# Side-chain requirements of a minibinder against rice ORR29

The target is the response regulatory domain of the two-component response regulator ORR29 from Oryza sativa subsp. japonica.

Target sequence: SAMVIDEDKCHADSTSYMLSAELNFSVTVFTSPIKALDFLQNHAEGVDLVLADVHMEEMNGFDFLKVARELHKSIQVIMMSTETTMYTMKRCVKLGAQFLVNKPLDAGTIKNLWQYVD

Starting minibinder sequence: PSEENRKRLDRIAEKLREVLIKKMGVSEEEAERIAEILRKGPPPEKYQEFLLIEMFPLLARLNKAAEGDEEIAELLEELFDFFEEN

Co-folded model of the target and the binder:
């Protein structure tokens, strides 16, 4: 199963739809990174993949990534950003993200994600 | 790219090749292929795609291996510095 964390409900639902349609994932959507972390703390073994927005007001995506990885060292987190600067890429690498992708996601990008995650 | 940038990239690529073979168990053939990808680089209009698709997985592997290995940590920082400047 997969988790999608994005404070923009429309984008989160679009991403969720593409994951379920293209990769047949069971997807749980969160618009609150804090609630997503609470869920992850209690259900980590059932979650294979996390897609999280970098730019979130409640808790920025870098902090989310750091905490999620502290909770479960082996969790695979893909970060999503409208701005894929070198700074963003470096932070994602240093914090242990599996991959970084541009927003908006399209079906081609989603299909290719499977090739780069276990 | 400038002559100095080309020489710098060549040094980084050779160091990367050596680290991959010596410390990460990568075959000599695959390490040379990875180093050549770095040396060749992308067209300017595809630079972002190159970083996200070609380099991110490599940088992530290096970051994990850098724990407890100063040579790998130094290589990783050299790669980041190079990409940040170009």
């Amino acid at each position: 199963s997969a988790m999608v964390i994005d404070e923009d409900k429309c984008h989160a639902d679009s991403t969720s739809y593409m994951l379920s349609a293209e990769l047949n994932f069971s997807v749980t959507v969160f618009t609150s990174p804090i609630k997503a972390l609470d869920f992850l703390q209690n259900h980590a073994e059932g979650v294979d993949l996390v897609l999280a927005d970098v730019h979130m007001e409640e808790m920025n995506g870098f902090d989310f990534l750091k905490v999620a990885r502290e909770l479960h060292k082996s969790i695979q987190v893909i970060m999503m950003s409208t701005e894929t600067t070198m700074y963003t890429m470096k932070r994602c690498v240093k914090l242990g993200a599996q991959f970084l992708v541009n927003k908006p996601l399209d079906a081609g990008t989603i299909k290719n994600l499977w090739q780069y995650v276990d | 790219p400038s002559e100095e940038n080309r020489k710098r990239l060549d040094r980084i690529a050779e160091k990367l090749r050596e680290v991959l073979i010596k410390k990460m168990g990568v075959s000599e053939e695959e390490a040379e292929r990875i180093a050549e990808i770095l040396r060749k680089g992308p067209p300017p209009e595809k630079y972002q795609e190159f970083l996200l698709i070609e380099m991110f997985p490599l940088l992530a592997r290096l970051n994990k291996a850098a724990e407890g290995d100063e040579e790998i940590a130094e290589l990783l920082e050299e790669l980041f510095d190079f990409f940040e400047e170009n």

All structures and mutational effects described here come from computation, not from experiment.

## Helices 3 and 4 against the target surface

The first candidate, L52->F + F56->K + E77->I, is predicted to be strongly affinity-lowering. In the starting design, binder F56 on helix 3 lies among target M89, C92, V93 and A97 through L100, while binder L52 rests on target T84 and L100. On helix 4, binder E77 pairs with target K90 and K94. The candidate yields no reliable bound model. A charge in a largely nonpolar site and the removal of salt bridges are both plausible causes, but they cannot be separated. The starting design remains the reference, the best design so far against which each candidate is compared.

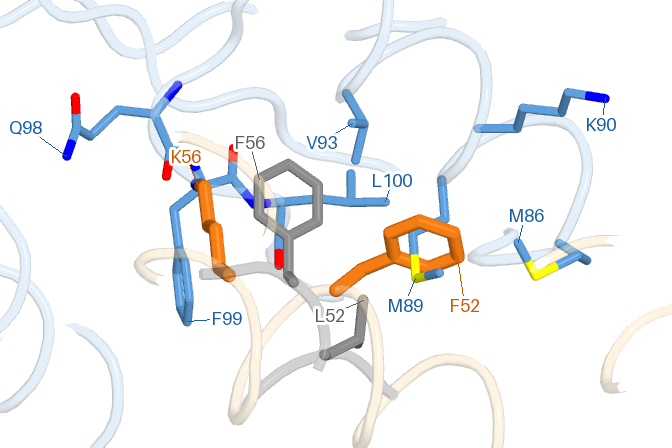
F56->K and L52->F are overlaid on the earlier pose near target M89, V93, F99 and L100, with old side chains gray, new ones orange and target residues blue. These views use one predicted model apiece and draw its polar contacts as dashes; some don't hold up in repeat predictions, and the text doesn't count them.

The computed binding call for L51->Y + P57->G + F80->Y is a loss. Binder positions 51 and 57 give up target M89 and F99 respectively, and Y80 keeps target M86 and K90 but releases V93 and K94. Binder N63 also loses its hydrogen bond to the target V93 backbone, while binder E49 gains one to target T109. This suggests a shifted interface, for which no single mutation can be blamed.

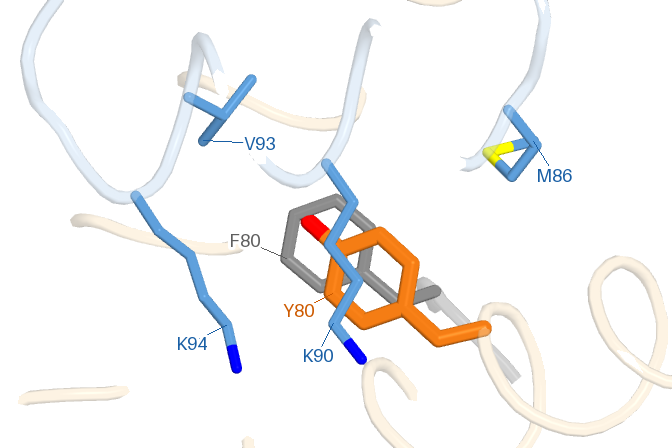
F80->Y is shown with target M86, K90, V93 and K94.

If F56->I is engineered into the reference, the target is expected to find it a far looser partner. No dependable pose remains. Isoleucine is still hydrophobic, so the site between target M89 and L100 appears to need the size or flat shape of the phenyl ring as well.

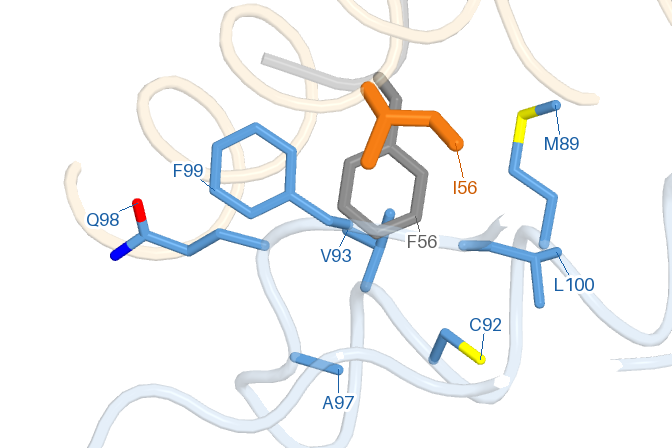
F56->I is shown among target M89, C92, V93, F99 and L100.

For F56->H + L59->V, predicted binding worsens sharply. Histidine puts a smaller, more polar ring in place of binder F56, and valine shortens the side chain with which binder L59 reaches target V93. Either could weaken the nonpolar contact, but the complex is too uncertain to show how.

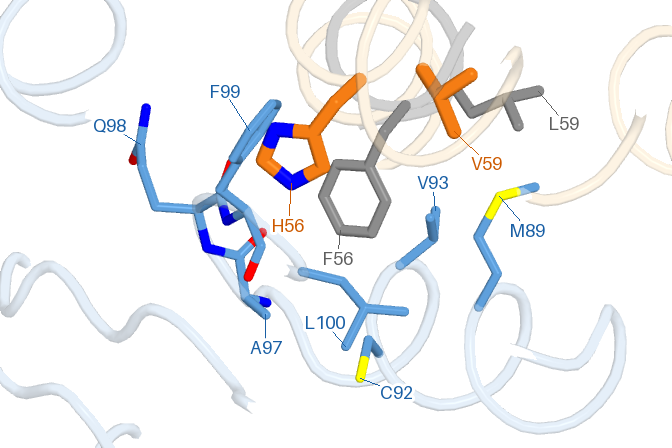
F56->H and L59->V are overlaid on the earlier pose beside target M89, V93 and F99.

As a result of L52->A, modelled affinity is lost. Binder L52 touches both target T84 and L100, whereas alanine reaches only T84. A new contact between binder P57 and target Y116 apparently does not compensate, which suggests that position 52 needs enough length to reach the target strand.

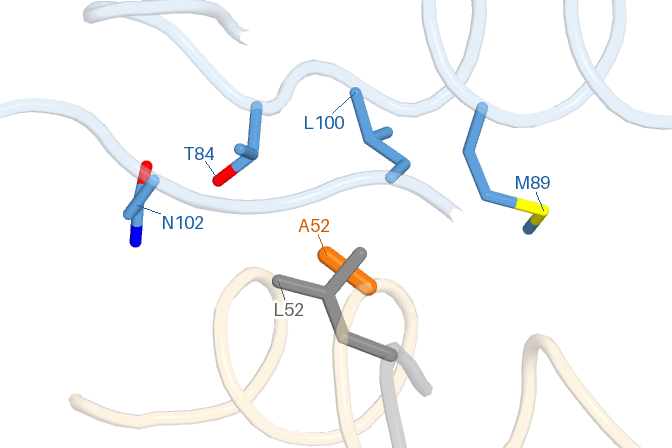
L52->A is shown with target T84, M89, L100 and N102.

Candidate I37->N + L52->R + F80->L is predicted to be affinity-enhancing, and it becomes the reference. Binder R52 retains the contacts with target T84 and L100, probably because its long aliphatic stem can stand in for leucine. Binder L80 keeps only target K94 of the former phenylalanine's partners, and position 37, on helix 2, has no lasting target contact before or after. Elsewhere, binder P57 gains target Y116, while Q48 loses a hydrogen bond to target T84 and E77 its salt bridge to target K90. The improvement can be assigned only to the combination.

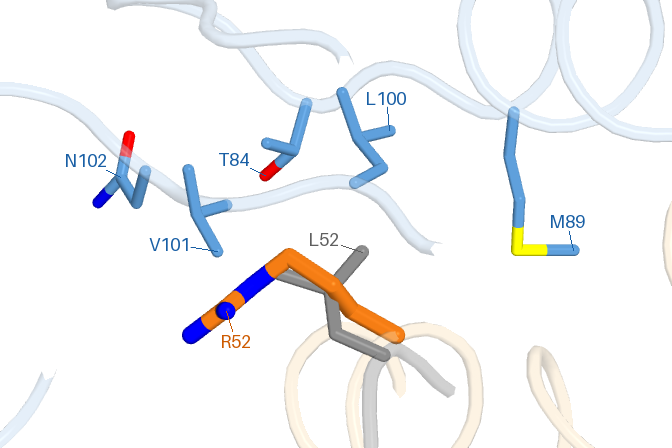
L52->R is shown with target T84, L100, V101 and N102.

## The periphery and the contacts around target V93

The computed binding call for P1->M + R61->K is a gain, and both mutations are carried forward. Neither binder position engages the target steadily in either form. Binder R52 now donates a hydrogen bond to the backbone of target L100, which may contribute, although the contacts do not explain how these mutations bring it about.

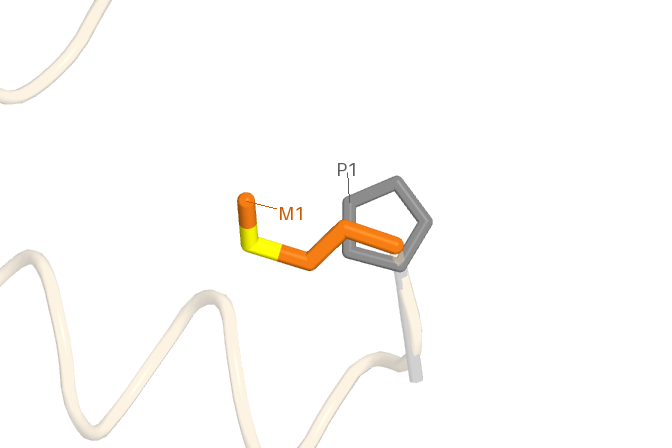
P1->M is shown with no target residue near enough to draw.

With I53->A + A60->M + L76->K, the binder is expected to be a much looser partner. In the reference, binder I53 grazes target F99, and A60 and L76 lie just within reach of target V93. Positions 53 and 76 now lose contact, while the larger M60 presses on target V93. Although helix 3 gains contacts with target T85 and M89, binder R52 leaves target L100 and F56 leaves target A97. Bulk at position 60 may lever the helix off the target strand, but that mutation is not tested alone.

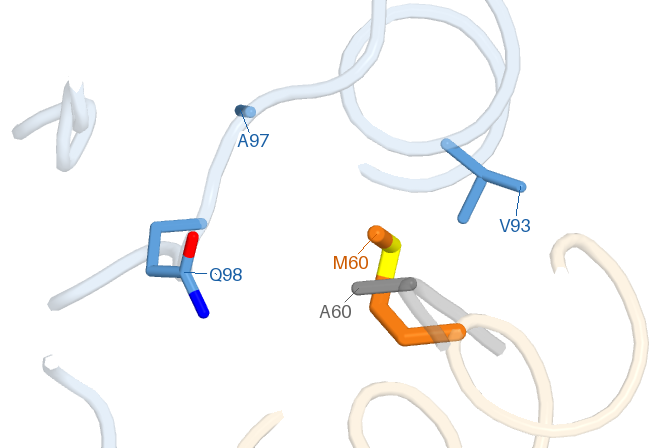
A60->M is shown with target V93, A97 and Q98.

For D81->S, predicted binding holds. Binder D81 only brushes target K90 and serine makes no lasting contact, so this acidic group seems to contribute little. The reference keeps D81.

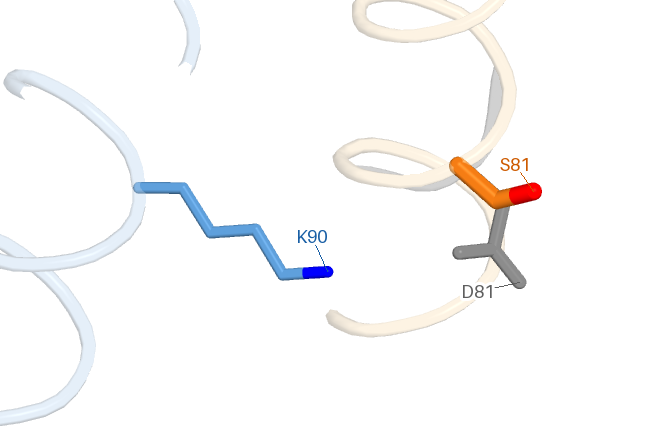
D81->S is shown beside target K90.

As a result of Q48->R + L59->V + L80->K, much of the modelled affinity is lost, and the binder cannot be placed reliably. In the reference, binder Q48 skims target T84 and M86, L59 covers target V93, and L80 lies along target K90 and K94. A lysine at position 80 could repel those target lysines, and valine could leave target V93 less well covered. Their shares in the loss are unknown.

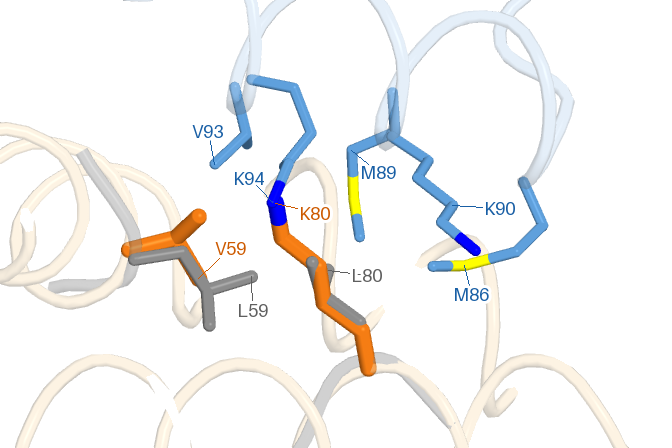
L80->K and L59->V are overlaid on the earlier pose near target K90, V93 and K94.

Candidate F56->D is predicted to be severely affinity-lowering and gives no trustworthy complex. Aspartate is too short to reproduce the ring's contacts with target M89, V93 and F99, and burying its charge there would probably carry a large desolvation cost.

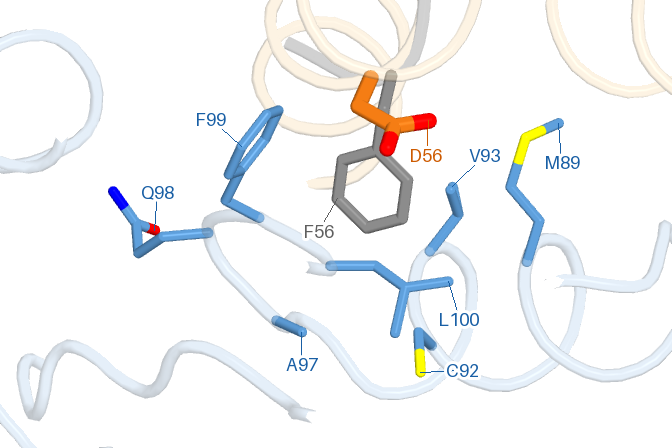
F56->D is overlaid on the earlier pose among target M89, V93, F99 and L100.

The computed binding call for L59->K is a large loss, again without a settled pose. Binder L59 has only a modest footprint, on target V93, yet this single mutation shows that the position matters. The likely reason is that an ammonium group is poorly accommodated against a valine side chain.

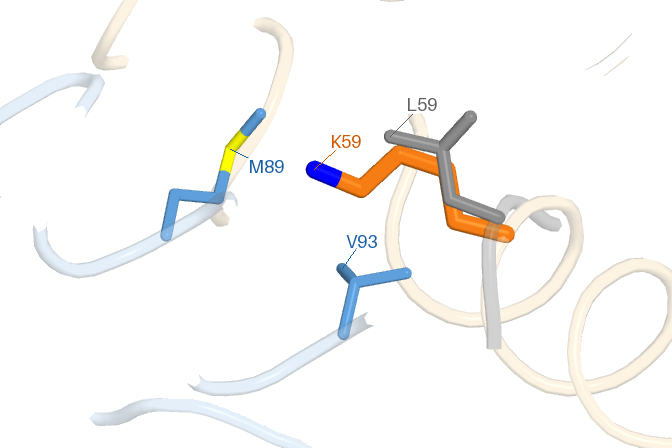
L59->K is overlaid on the earlier pose beside target M89 and V93.

## Helix 3 at the margin of the interface

If I53->V is introduced, the target is expected to find an essentially unchanged partner. Binder I53 has a glancing contact with target F99, and valine is similarly marginal against target F99 and Y116. The missing carbon apparently matters little, and the mutation is not retained.

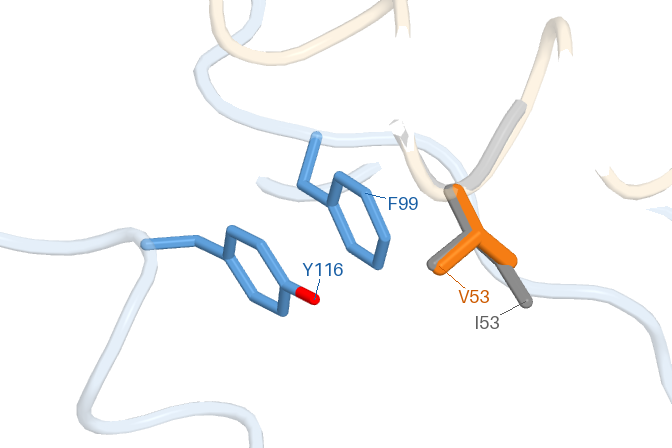
I53->V is shown with target F99 and Y116.

For F50->W, predicted binding improves, and this candidate becomes the reference. Neither ring at binder position 50 makes a persistent target contact, so the contacts do not explain the gain. An effect on the binder's own packing is possible but remains conjecture.

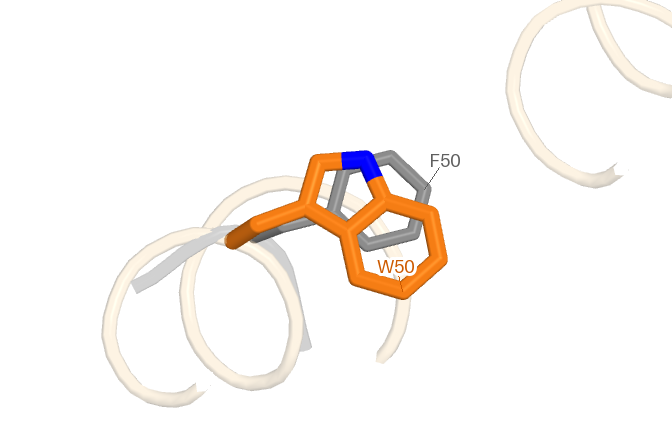
F50->W is shown with no target residue within drawing distance.

## The face opposite target M89, V93 and F99

As a result of Q48->A + P57->L + L59->Q, modelled affinity falls steeply, and no convincing bound arrangement emerges. Binder Q48 is peripheral in the reference, but P57 sits against target F99 and Y116, and L59 against target V93. Leucine may fit the aromatic pair less well than compact proline, while glutamine brings a polar amide to a nonpolar contact. Neither effect is isolated.

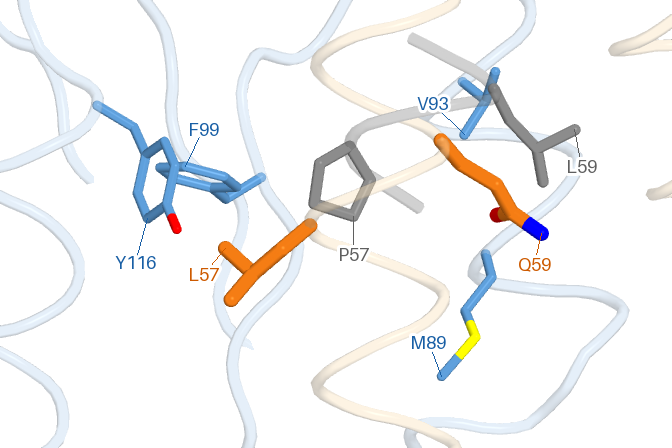
P57->L and L59->Q are shown with target M89, V93, F99 and Y116.

Candidate Q48->T + L51->M + F56->V is predicted to be strongly affinity-lowering. Its pose is too uncertain to tell whether methionine preserves the contact of binder L51 with target M89. Given the result for isoleucine, the still smaller valine at position 56 could account for the loss, though the other mutations may add to it.

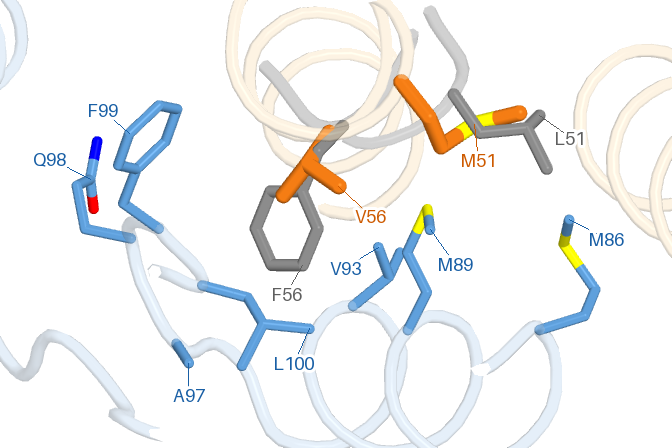
F56->V and L51->M are shown with target M86, M89, V93 and F99.

The computed binding call for F56->A + L76->W is a large loss, with no credible placement of the binder. Alanine removes the ring that spans the target helix and the neighbouring strand. Binder L76 only grazes target V93 in the reference, and enlarging it to tryptophan evidently offers no rescue.

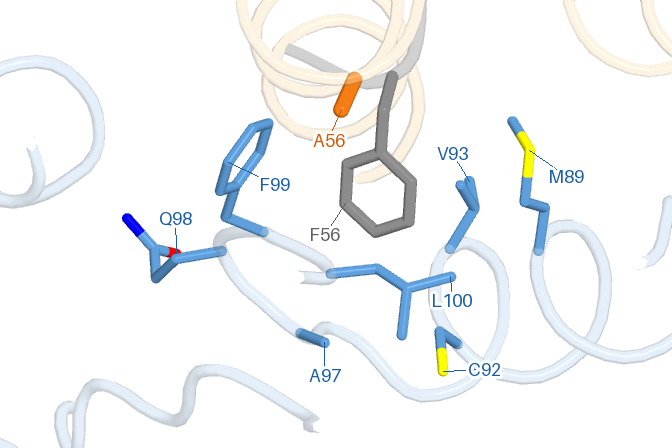
F56->A is overlaid on the earlier pose among target M89, C92, V93 and L100.

With I53->T + L59->M, the binder is expected to be about as tight a partner as before, and the reference is unchanged. Binder T53 stays at the fringe of target F99 and Y116, and M59 maintains the contact with target V93. Binder L76 also settles against that valine, while R52 loses target T84. Methionine probably serves because, like leucine, it is nonpolar and has more reach than valine.

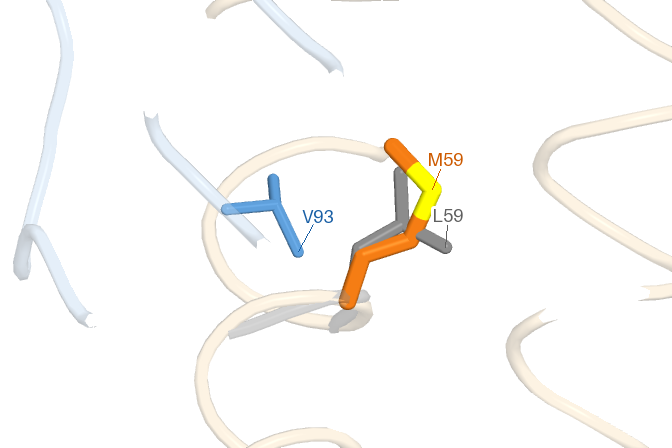
L59->M is shown against target V93.

For F56->L, predicted binding worsens greatly, and the complex is no longer well defined. Like isoleucine, leucine seems unable to replace the broad contact of the phenyl ring with target M89, C92, V93 and A97 through L100. The reference keeps F56.

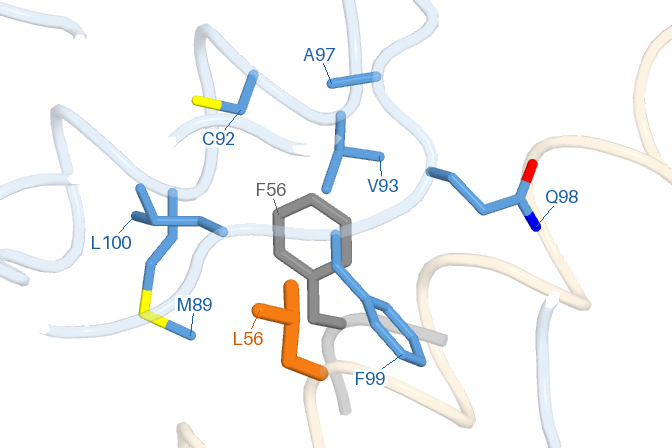
F56->L is shown among target M89, C92, V93, F99 and L100.

## The interface as a whole

The best design is the reference reached with F50->W. It carries P1->M + I37->N + F50->W + L52->R + R61->K + F80->L and is predicted to bind far better than the starting design, through a confidently modelled interface.

Final sequence: MSEENRKRLDRIAEKLREVLIKKMGVSEEEAERIAENLRKGPPPEKYQEWLRIEMFPLLAKLNKAAEGDEEIAELLEELLDFFEEN

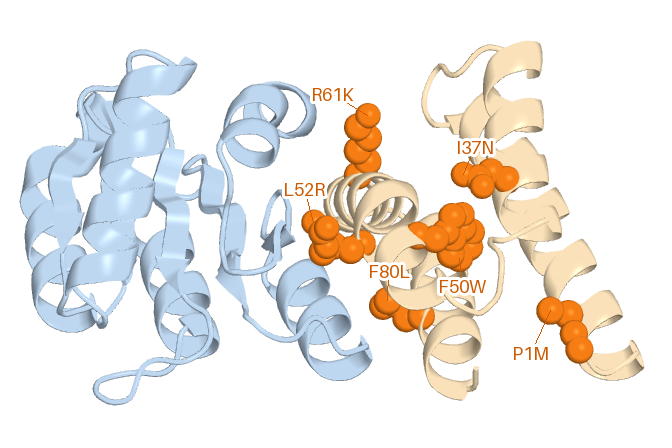
The final complex is shown with the target pale blue, the binder pale orange and the side chains that differ from the start as orange spheres.

Above all, the predictions favor phenylalanine at binder position 56, seated between target M89, C92 and V93 and the segment from A97 to L100. Every candidate that replaces it, whether with an aliphatic, polar or charged residue, fares far worse. Beside it, binder position 59 is best given leucine or methionine to cover target V93, whose backbone accepts a hydrogen bond from binder N63. Position 52 favors a long side chain that reaches target L100, and arginine there also touches target T84 and N102 and can hydrogen-bond to the strand backbone. Binder L51 on target M89, P57 on target F99 and Y116, and a small residue at position 60 are worth keeping, although the evidence for each comes from combined mutations.

Around this core, the preferred model pairs binder E77 with target K94, E84 with target K90, and K64 with target D118. Binder L80 lies along the same target lysines, and F83 covers target M86. Binder positions 53 and 81 tolerate modest changes, and positions without direct contact, such as 50, can still improve predicted binding. The predictions argue against replacing F56, truncating position 52 or placing lysine at position 59, and, less certainly, against other polar or short residues at 59, bulk at 60 and a positive charge at 80.